# Fitting a helical minibinder to a β-sheet

A tryptophan sits on the face of a β-sheet, among other aromatic rings and the long side chains of lysine and arginine. This is our site on the target, a surface-adhesin protein E-like domain-containing protein from a Nitrospirota bacterium.

Target sequence: MTRFILLTLCVLLMTSDACAKWTQSGENEGGILTHYVDRGTIRRTGHLTKMWALQNFAAAQASANNGKPFRSKKVRFEFDCRDEKHRLLASFWYAGLMGRGDIVDSGTTPGTWAPIIPDSVQETWWGIACKKK

The 94-residue starting minibinder: MSKENLLYSLRNVALEYLDEFLEIKDEVSDKGEQKEKIKDLRKELKKEFSELLEKSGSKENFEASKDNVLQFLKDIEAPDEMVEIAKEVFEDLL

Folding the sequences together gives this model.
């Protein structure tokens, strides 16, 4: 596998926002929602792991809080790899796709720990964040 | 730039730098090197906050965001050192 060349380039570029790499982790409802992870953001502490993920919406959505339109949502999750639980740490809603454009809303209160729901996007993300060593 | 957009942008930047701070703490074993990288982190955070302040055109809105951003970091359990760095950067720009 030739991943060494890509990893070397990112390290030489100081692993900044320029090295953030969204890779598709799946889609729901025939492409109405496409979701991504940035594996370079996985941070493991014991059995807890944090990761940035992103959701793109094929059609503009309206924020439940302020009615403003958004096309993507970037989320920071923490996962319990031992007990199959998650909690939301932060959310940012973007006017454009792929986290581009204005931030039109932000969720700031961390969620409580909750079990991973089978067949959910969070189960897919848990598998990614927790399976990788 | 609206007051809300500024606040949300400051929160986003603070969280991204929290992630970098935690990476430095986890992956840099030499204490002297760690201290230097955190010093560089503080400098870059200040640059990003300064750019948002300038883009906003409103020192008043920037100042009004400070407590909210600091509380956001506390709510997501940022280490005290990171909260203090963010506080110092706000104070340096005000």
């Amino acid at each position: 596998m030739t991943r060494f060349i890509l990893l070397t380039l990112c390290v030489l570029l100081m692993t900044s926002d320029a090295c953030a790499k969204w890779t598709q982790s799946g889609e729901n409802e025939g492409g109405i929602l496409t979701h991504y992870v940035d594996r370079g953001t996985i941070r493991r502490t014991g059995h807890l792991t944090k990761m940035w993920a992103l959701q793109n919406f094929a059609a503009a959505q309206a924020s439940a809080n302020n009615g403003k339109p958004f096309r993507s949502k970037k989320v920071r999750f923490e996962f319990d790899c031992r007990d199959e639980k998650h909690r939301l740490l932060a959310s940012f809603w973007y006017a454009g796709l792929m986290g581009r454009g204005d931030i039109v809303d932000s969720g700031t209160t961390p969620g409580t720990w909750a079990p991973i729901i089978p067949d959910s996007v969070q189960e897919t993300w848990w598998g990614i964040a927790c399976k990788k060593k | 730039m609206s007051k809300e957009n500024l606040l949300y942008s400051l929160r986003n930047v603070a969280l991204e730098y929290l992630d970098e701070f935690l990476e430095i703490k986890d992956e840099v074993s030499d204490k002297g090197e760690q201290k230097e990288k955190i010093k560089d982190l503080r400098k870059e955070l200040k640059k990003e906050f300064s750019e948002l302040l300038e883009k906003s055109g409103s020192k008043e809105n920037f100042e009004a965001s400070k407590d909210n951003v600091l509380q956001f970091l506390k709510d997501i359990e940022a280490p005290d050192e990171m909260v203090e760095i963010a506080k110092e950067v706000f104070e340096d720009l005000l």

Each round compares a variant with the best design so far, called the reference. All structures and outcomes here come from computer predictions of the complex, and none is measured.

## Round 1: Y8E

Problem: Tyr8, on the binder's first helix, lies along target residues Ile103 to Ser106. What happens when it becomes glutamate?

Solution: The swap is expected to hurt badly, and the variant has no reliable docking position. A broad ring probably covers this stretch in a way that a flexible, charged side chain cannot.

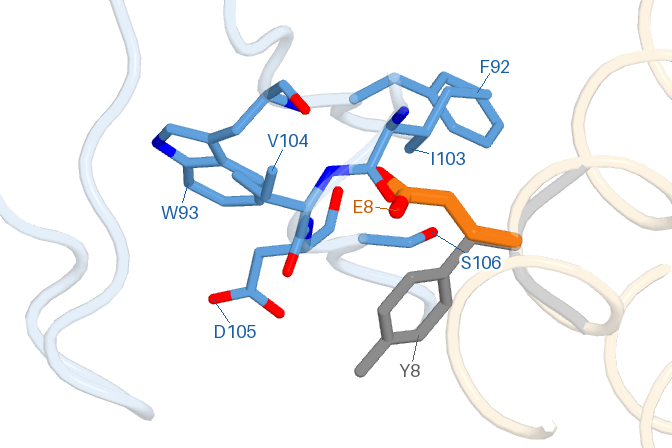
Y8E is overlaid on the reference pose near target Phe92 and Ile103 to Ser106, with the old side chain gray, the new one orange and target residues blue. Each close-up shows one of several predicted models, with close polar atoms joined by dashes; a bond that most other predictions lack is treated as absent in the text.

## Round 2: F72Y

Problem: Phe72, on the binder's third helix, rests against target Ala90 and Thr108. What does adding a hydroxyl do?

Solution: Tyrosine is expected to reduce affinity. The modelled complex becomes uncertain, perhaps because the hydroxyl is awkward to bury in a largely nonpolar contact.

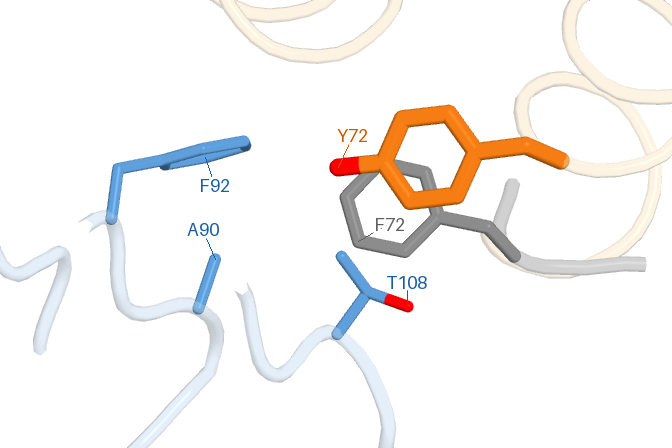
F72Y is shown with target Ala90, Phe92 and Thr108.

## Round 3: E16L

Problem: Glu16, on the binder's first helix, forms a salt bridge with target Lys74. How does leucine compare?

Solution: It is expected to reduce affinity sharply, and no convincing pose emerges. A plausible reason is that leucine offers the lysine's charged tip no polar partner.

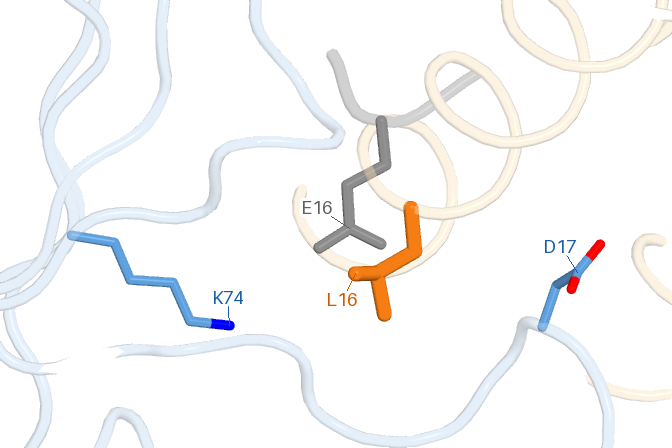
E16L is shown with target Asp17 and Lys74.

## Round 4: E16Y and D26W

Problem: Binder Glu16 pairs with target Lys74, while Asp26, farther along the same helix, grazes target Arg44 and Thr45. What if both become aromatic?

Solution: Together the swaps are expected to hurt. The binder's placement is unclear, and the cost could come from lost charge or added bulk at either position.

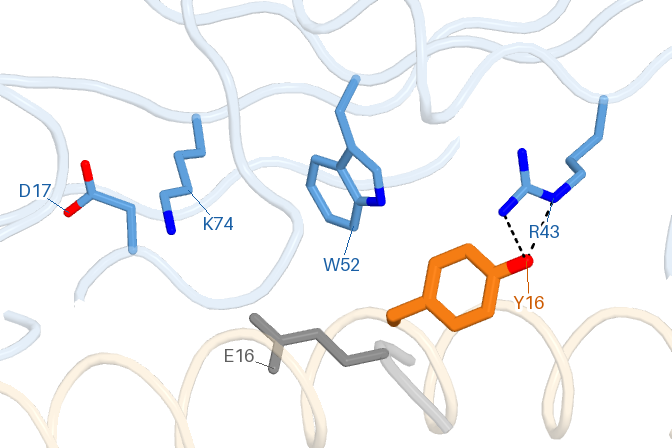
E16Y is shown with target Asp17, Arg43, Trp52 and Lys74.

## Round 5: E77K

Problem: Glu77, in a binder loop, makes a salt bridge with target Arg87. What follows from reversing its charge?

Solution: Lysine is expected to hurt a great deal. There is no dependable pose to inspect, but repulsion from Arg87 is a likely cause.

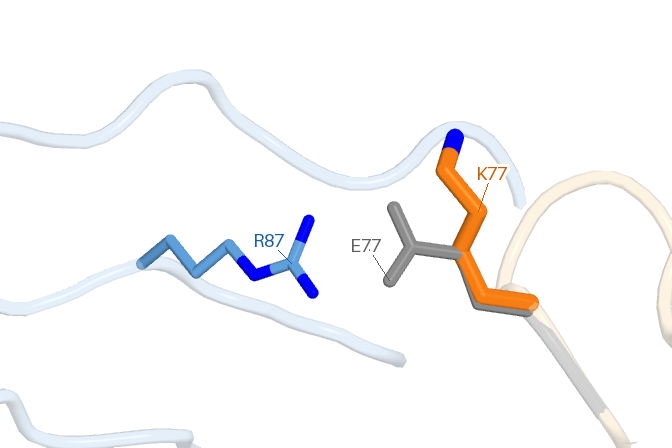
E77K is overlaid on the reference pose beside target Arg87.

## Round 6: E16K

Problem: Binder Glu16 still pairs with target Lys74. How does a lysine fare in its place?

Solution: This swap is expected to reduce affinity, and it leaves the docking unresolved. Like charges may repel, yet leucine fares worse, so charge alone cannot explain this position's preferences.

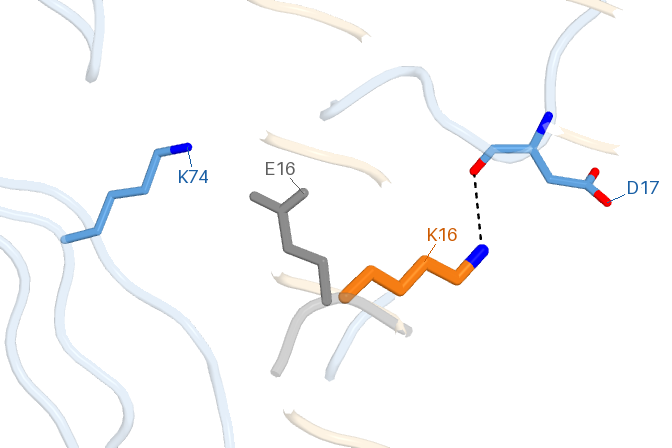
E16K is shown with target Asp17 and Lys74.

## Round 7: S9F and D75W

Problem: Ser9, on the binder's first helix, brushes target Ile103, and Asp75, on its third, leans on target Pro110. What do large rings do here?

Solution: The pair is expected to reduce affinity greatly, and no trustworthy pose results. Crowding is possible at either site. The starting design remains the reference.

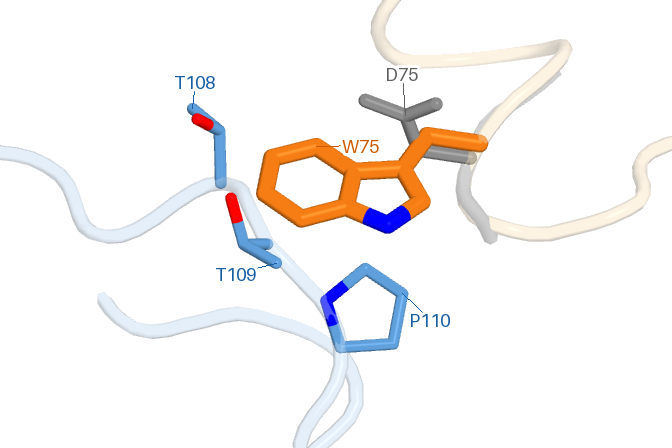
D75W is overlaid on the reference pose near target Thr108, Thr109 and Pro110.

## Round 8: N12V

Problem: Asn12, on the binder's first helix, sits against target Phe92 and Ile103. What changes with valine?

Solution: Valine is expected to enhance affinity greatly, and this variant becomes the reference. The binder shifts, with Val12 against target Phe92 and binder Leu15 now reaching target Arg76.

A nonpolar side chain probably suits this greasy patch better than an amide, which must give up water to be buried. The predicted gain comes even though binder Glu16 loses its bridge to target Lys74 and binder Asp19 loses its hydrogen bond to target Trp52.

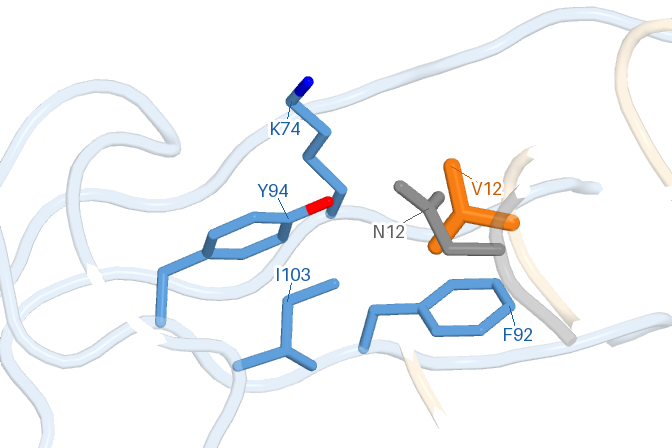
N12V is shown with target Lys74, Phe92, Tyr94 and Ile103.

## Round 9: F72D

Problem: In the new reference, binder Phe72 contacts target Ala90 and Phe92. How does aspartate do there?

Solution: It is expected to hurt severely, and the binder finds no clear position. The swap presumably removes hydrophobic packing and leaves a charge with nothing to pair with.

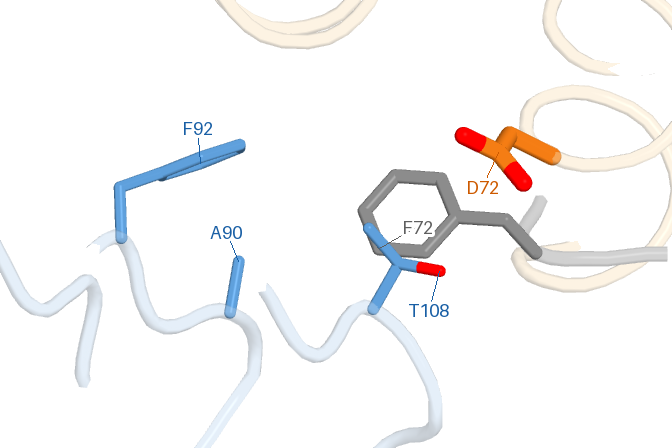
F72D is shown with target Ala90, Phe92 and Thr108.

## Round 10: L22D and E27K

Problem: On the binder's first helix, Leu22 only skims target Lys50, and Glu27 has no lasting target contact. What if they become aspartate and lysine?

Solution: The combination is expected to help, and both swaps join the reference. Asp22 forms a salt bridge with Lys50, Lys27 lightly meets target Arg44, and binder Asp19 regains its hydrogen bond to target Trp52. The new charge pair is an appealing explanation, though neither swap is tested alone.

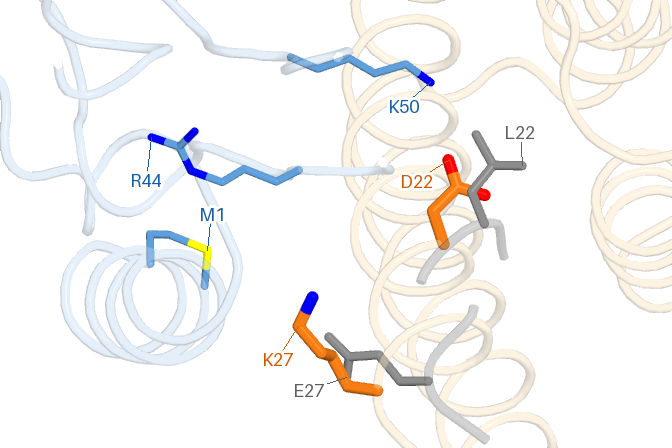
L22D and E27K are shown with target Arg44 and Lys50.

## Round 11: N5L and F72W

Problem: Asn5, early in the binder's first helix, hydrogen bonds to target Asp102 and the backbone of Ile103. Binder Phe72 touches target Ala90, Phe92 and Thr108. How do leucine and tryptophan compare?

Solution: They are expected to reduce affinity substantially. Leu5 touches the same residues without the hydrogen bonds, while Trp72 keeps Ala90 and Phe92 but loses Thr108. Either loss could contribute.

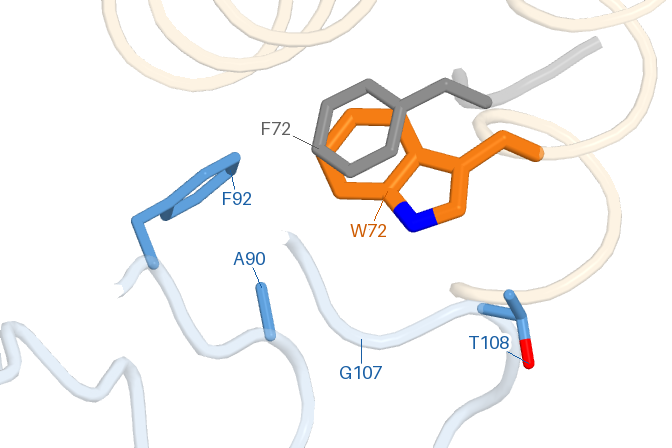
F72W is shown with target Ala90, Phe92, Gly107 and Thr108.

## Round 12: N5R

Problem: What if binder Asn5, with its hydrogen bonds to target Asp102 and Ile103, changes on its own to arginine?

Solution: The swap is expected to hurt badly. Arg5 makes a salt bridge with Asp102, but the bond to the Ile103 backbone disappears. A short, well-placed amide seems to be worth more here than a charge pair.

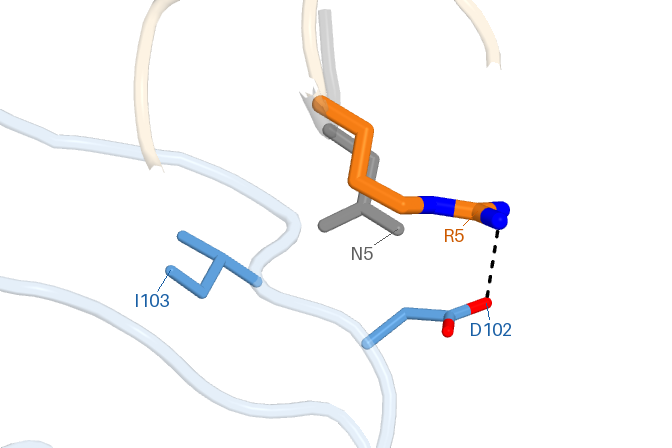
N5R is shown with target Asp102 and Ile103.

## Round 13: E4Q and E48D

Problem: Glu4, on the binder's first helix, hardly reaches target Lys68, and Glu48, on its second, has no consistent target partner. What do two conservative swaps do?

Solution: Affinity is expected to stay about the same, so neither is kept. Gln4 gains a hydrogen bond to Lys68, which may be little better than the bonds both can make with water.

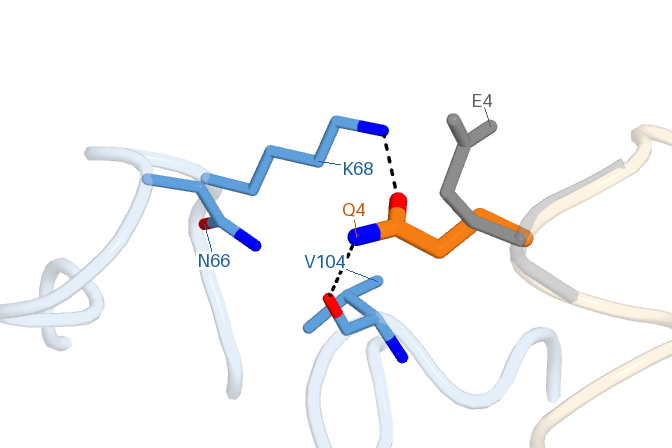
E4Q is shown with target Asn66, Lys68 and Val104.

## Round 14: E48N

Problem: Binder Glu48 makes no regular contact with the target. Does neutral asparagine change the picture?

Solution: The swap is expected neither to help nor to hurt, and the reference stands. Asn48 also lacks a stable partner, which probably explains the indifference. Binder Val12 loses a contact with target Ile103 at no evident cost.

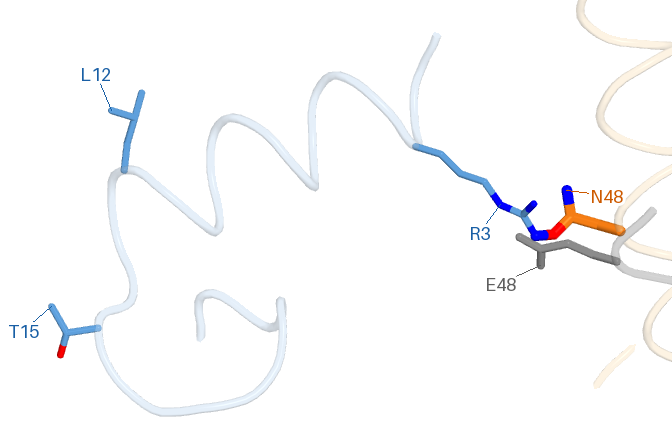
E48N is shown with target Arg3, Leu12 and Thr15.

## Round 15: I76N

Problem: Ile76, on the binder's third helix, makes glancing contact with target Leu89, Thr108 and Pro110. What happens with a polar residue of similar size?

Solution: Asparagine is expected to enhance affinity and is carried forward. Binder Asn76 hydrogen bonds to target Arg76, while binder Phe72 lets go of target Ala90. A directed polar bond likely offers more than the isoleucine's loose packing.

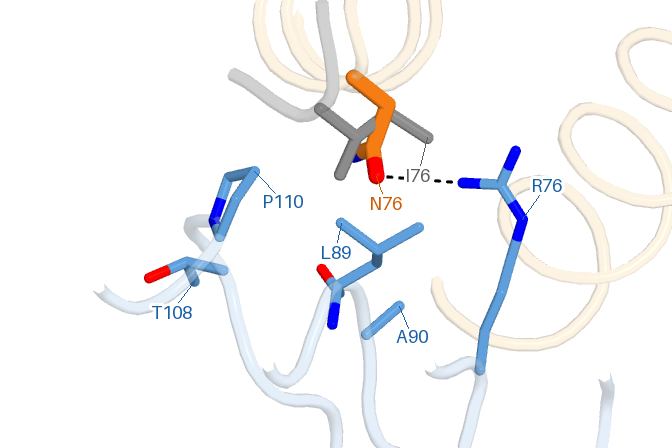
I76N is shown with target Arg76, Leu89, Thr108 and Pro110.

## Round 16: N5E

Problem: Binder Asn5 still bonds to target Asp102 and the Ile103 backbone. How does glutamate fare?

Solution: It is expected to reduce affinity. Glu5 loses those hydrogen bonds and brings its negative charge close to Asp102. Repulsion may contribute, but the missing backbone bond is common to leucine, arginine and glutamate here.

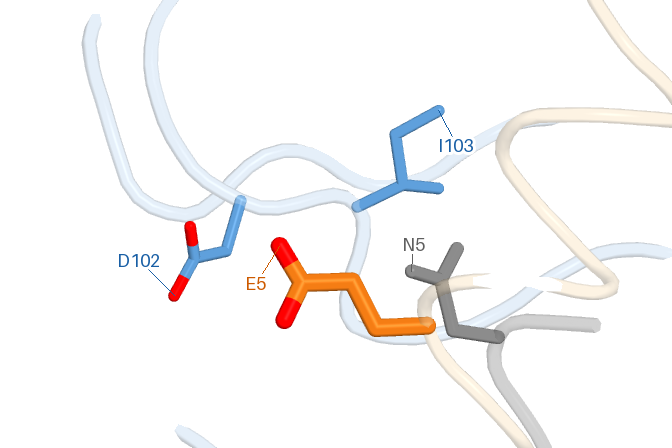
N5E is shown with target Asp102 and Ile103.

## Round 17: F72M and E77D

Problem: Binder Phe72 now rests on target Phe92 and Thr108, and binder Glu77 bridges to target Arg87. What comes of a flexible methionine and a shorter acid?

Solution: The pair is expected to help, and both enter the reference. Met72 keeps only the Thr108 contact, and Asp77 scarcely reaches Arg87. Elsewhere, binder Arg11 settles against Thr108, and binder Val12 and Glu16 meet target Trp52, although Val12 leaves target Ile103.

The local contacts do not explain the gain. The first helix may seat better, but the credit cannot be divided between the swaps.

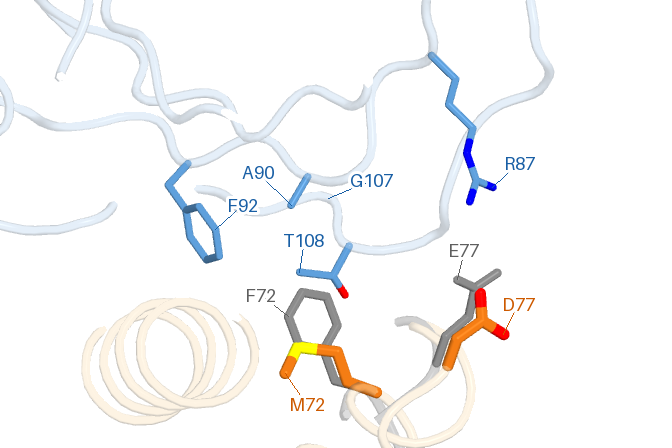
F72M and E77D are shown with target Arg87, Ala90, Phe92 and Thr108.

## Round 18: E23D and K35E

Problem: Glu23, on the binder's first helix, lies against target Arg43, while Lys35, on its second, has no persistent target contact. What if one is shortened and the other reversed in charge?

Solution: The swaps are expected to leave affinity essentially unchanged, and they are set aside. Asp23 still touches Arg43 and Glu35 finds no partner, so the target probably sees much the same surface.

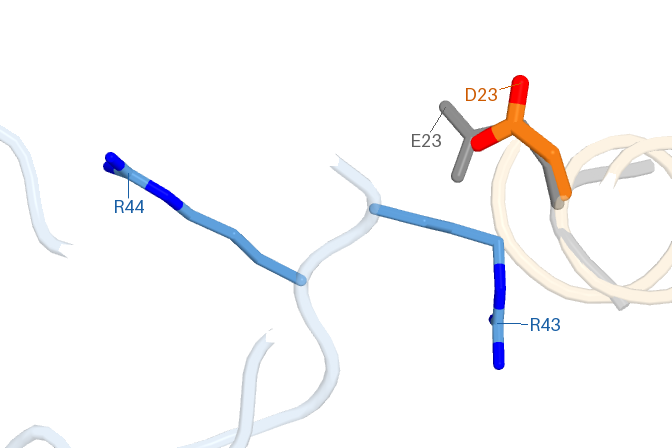
E23D is shown with target Arg43 and Arg44.

## Round 19: D19Q

Problem: Asp19, on the binder's first helix, hydrogen bonds to target Trp52 and forms a salt bridge with target Arg76. How does a longer, neutral amide compare?

Solution: Glutamine is expected to reduce affinity steeply. It keeps the Trp52 bond and touches target Thr41, but the salt bridge vanishes, the binder moves, and its Leu15 parts from Arg76. The aspartate's charge appears to help hold the helix in place.

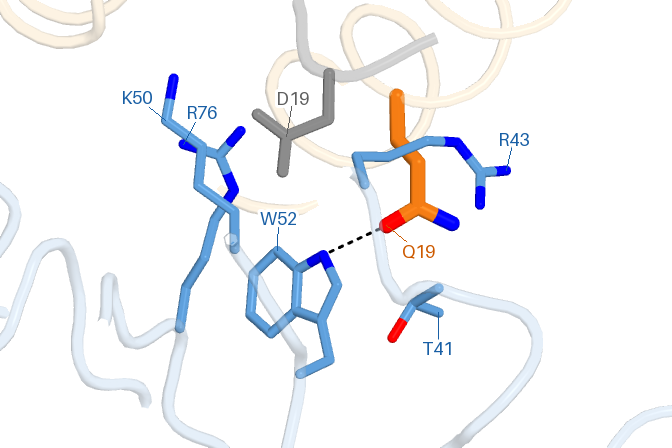
D19Q is shown with target Thr41, Trp52 and Arg76.

## What this target wants

The best design is the reference from round 17, which carries N12V, L22D, E27K, F72M, I76N and E77D. Together these swaps are expected to enhance affinity greatly over the start.

Final sequence: MSKENLLYSLRVVALEYLDEFDEIKDKVSDKGEQKEKIKDLRKELKKEFSELLEKSGSKENFEASKDNVLQMLKDNDAPDEMVEIAKEVFEDLL

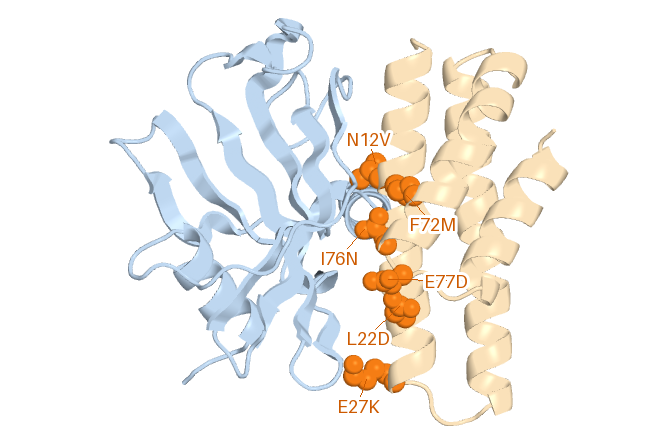
The final complex has the target in pale blue and the binder in pale orange, with side chains that differ from the start as orange spheres.

The predictions favor a helix with a nonpolar center laid across the sheet. Binder Val12 and Leu15 cover target Trp52 and Phe92, and an aromatic Tyr8 lies along target Ile103 to Ser106. At binder position 72, phenylalanine or methionine appears to suit the surface by target Thr108.

Around that center, they favor well-placed polar groups. Binder Asn5 bonds to the backbone of target Ile103, and binder Asn76 to target Arg76 and the Thr108 backbone. Acids at binder positions 16, 19 and 22 meet target Lys74, Arg76 and Lys50, respectively, though the swap at 22 is only tried alongside another.

On the binder, the predictions argue against an acid at 8, tyrosine or aspartate at 72, lysine at 77, and giving up Asn5 or the acids at 16 and 19. Every variant that adds a tryptophan also fares worse, although each carries a second swap. Changes tried on the second helix make little predicted difference.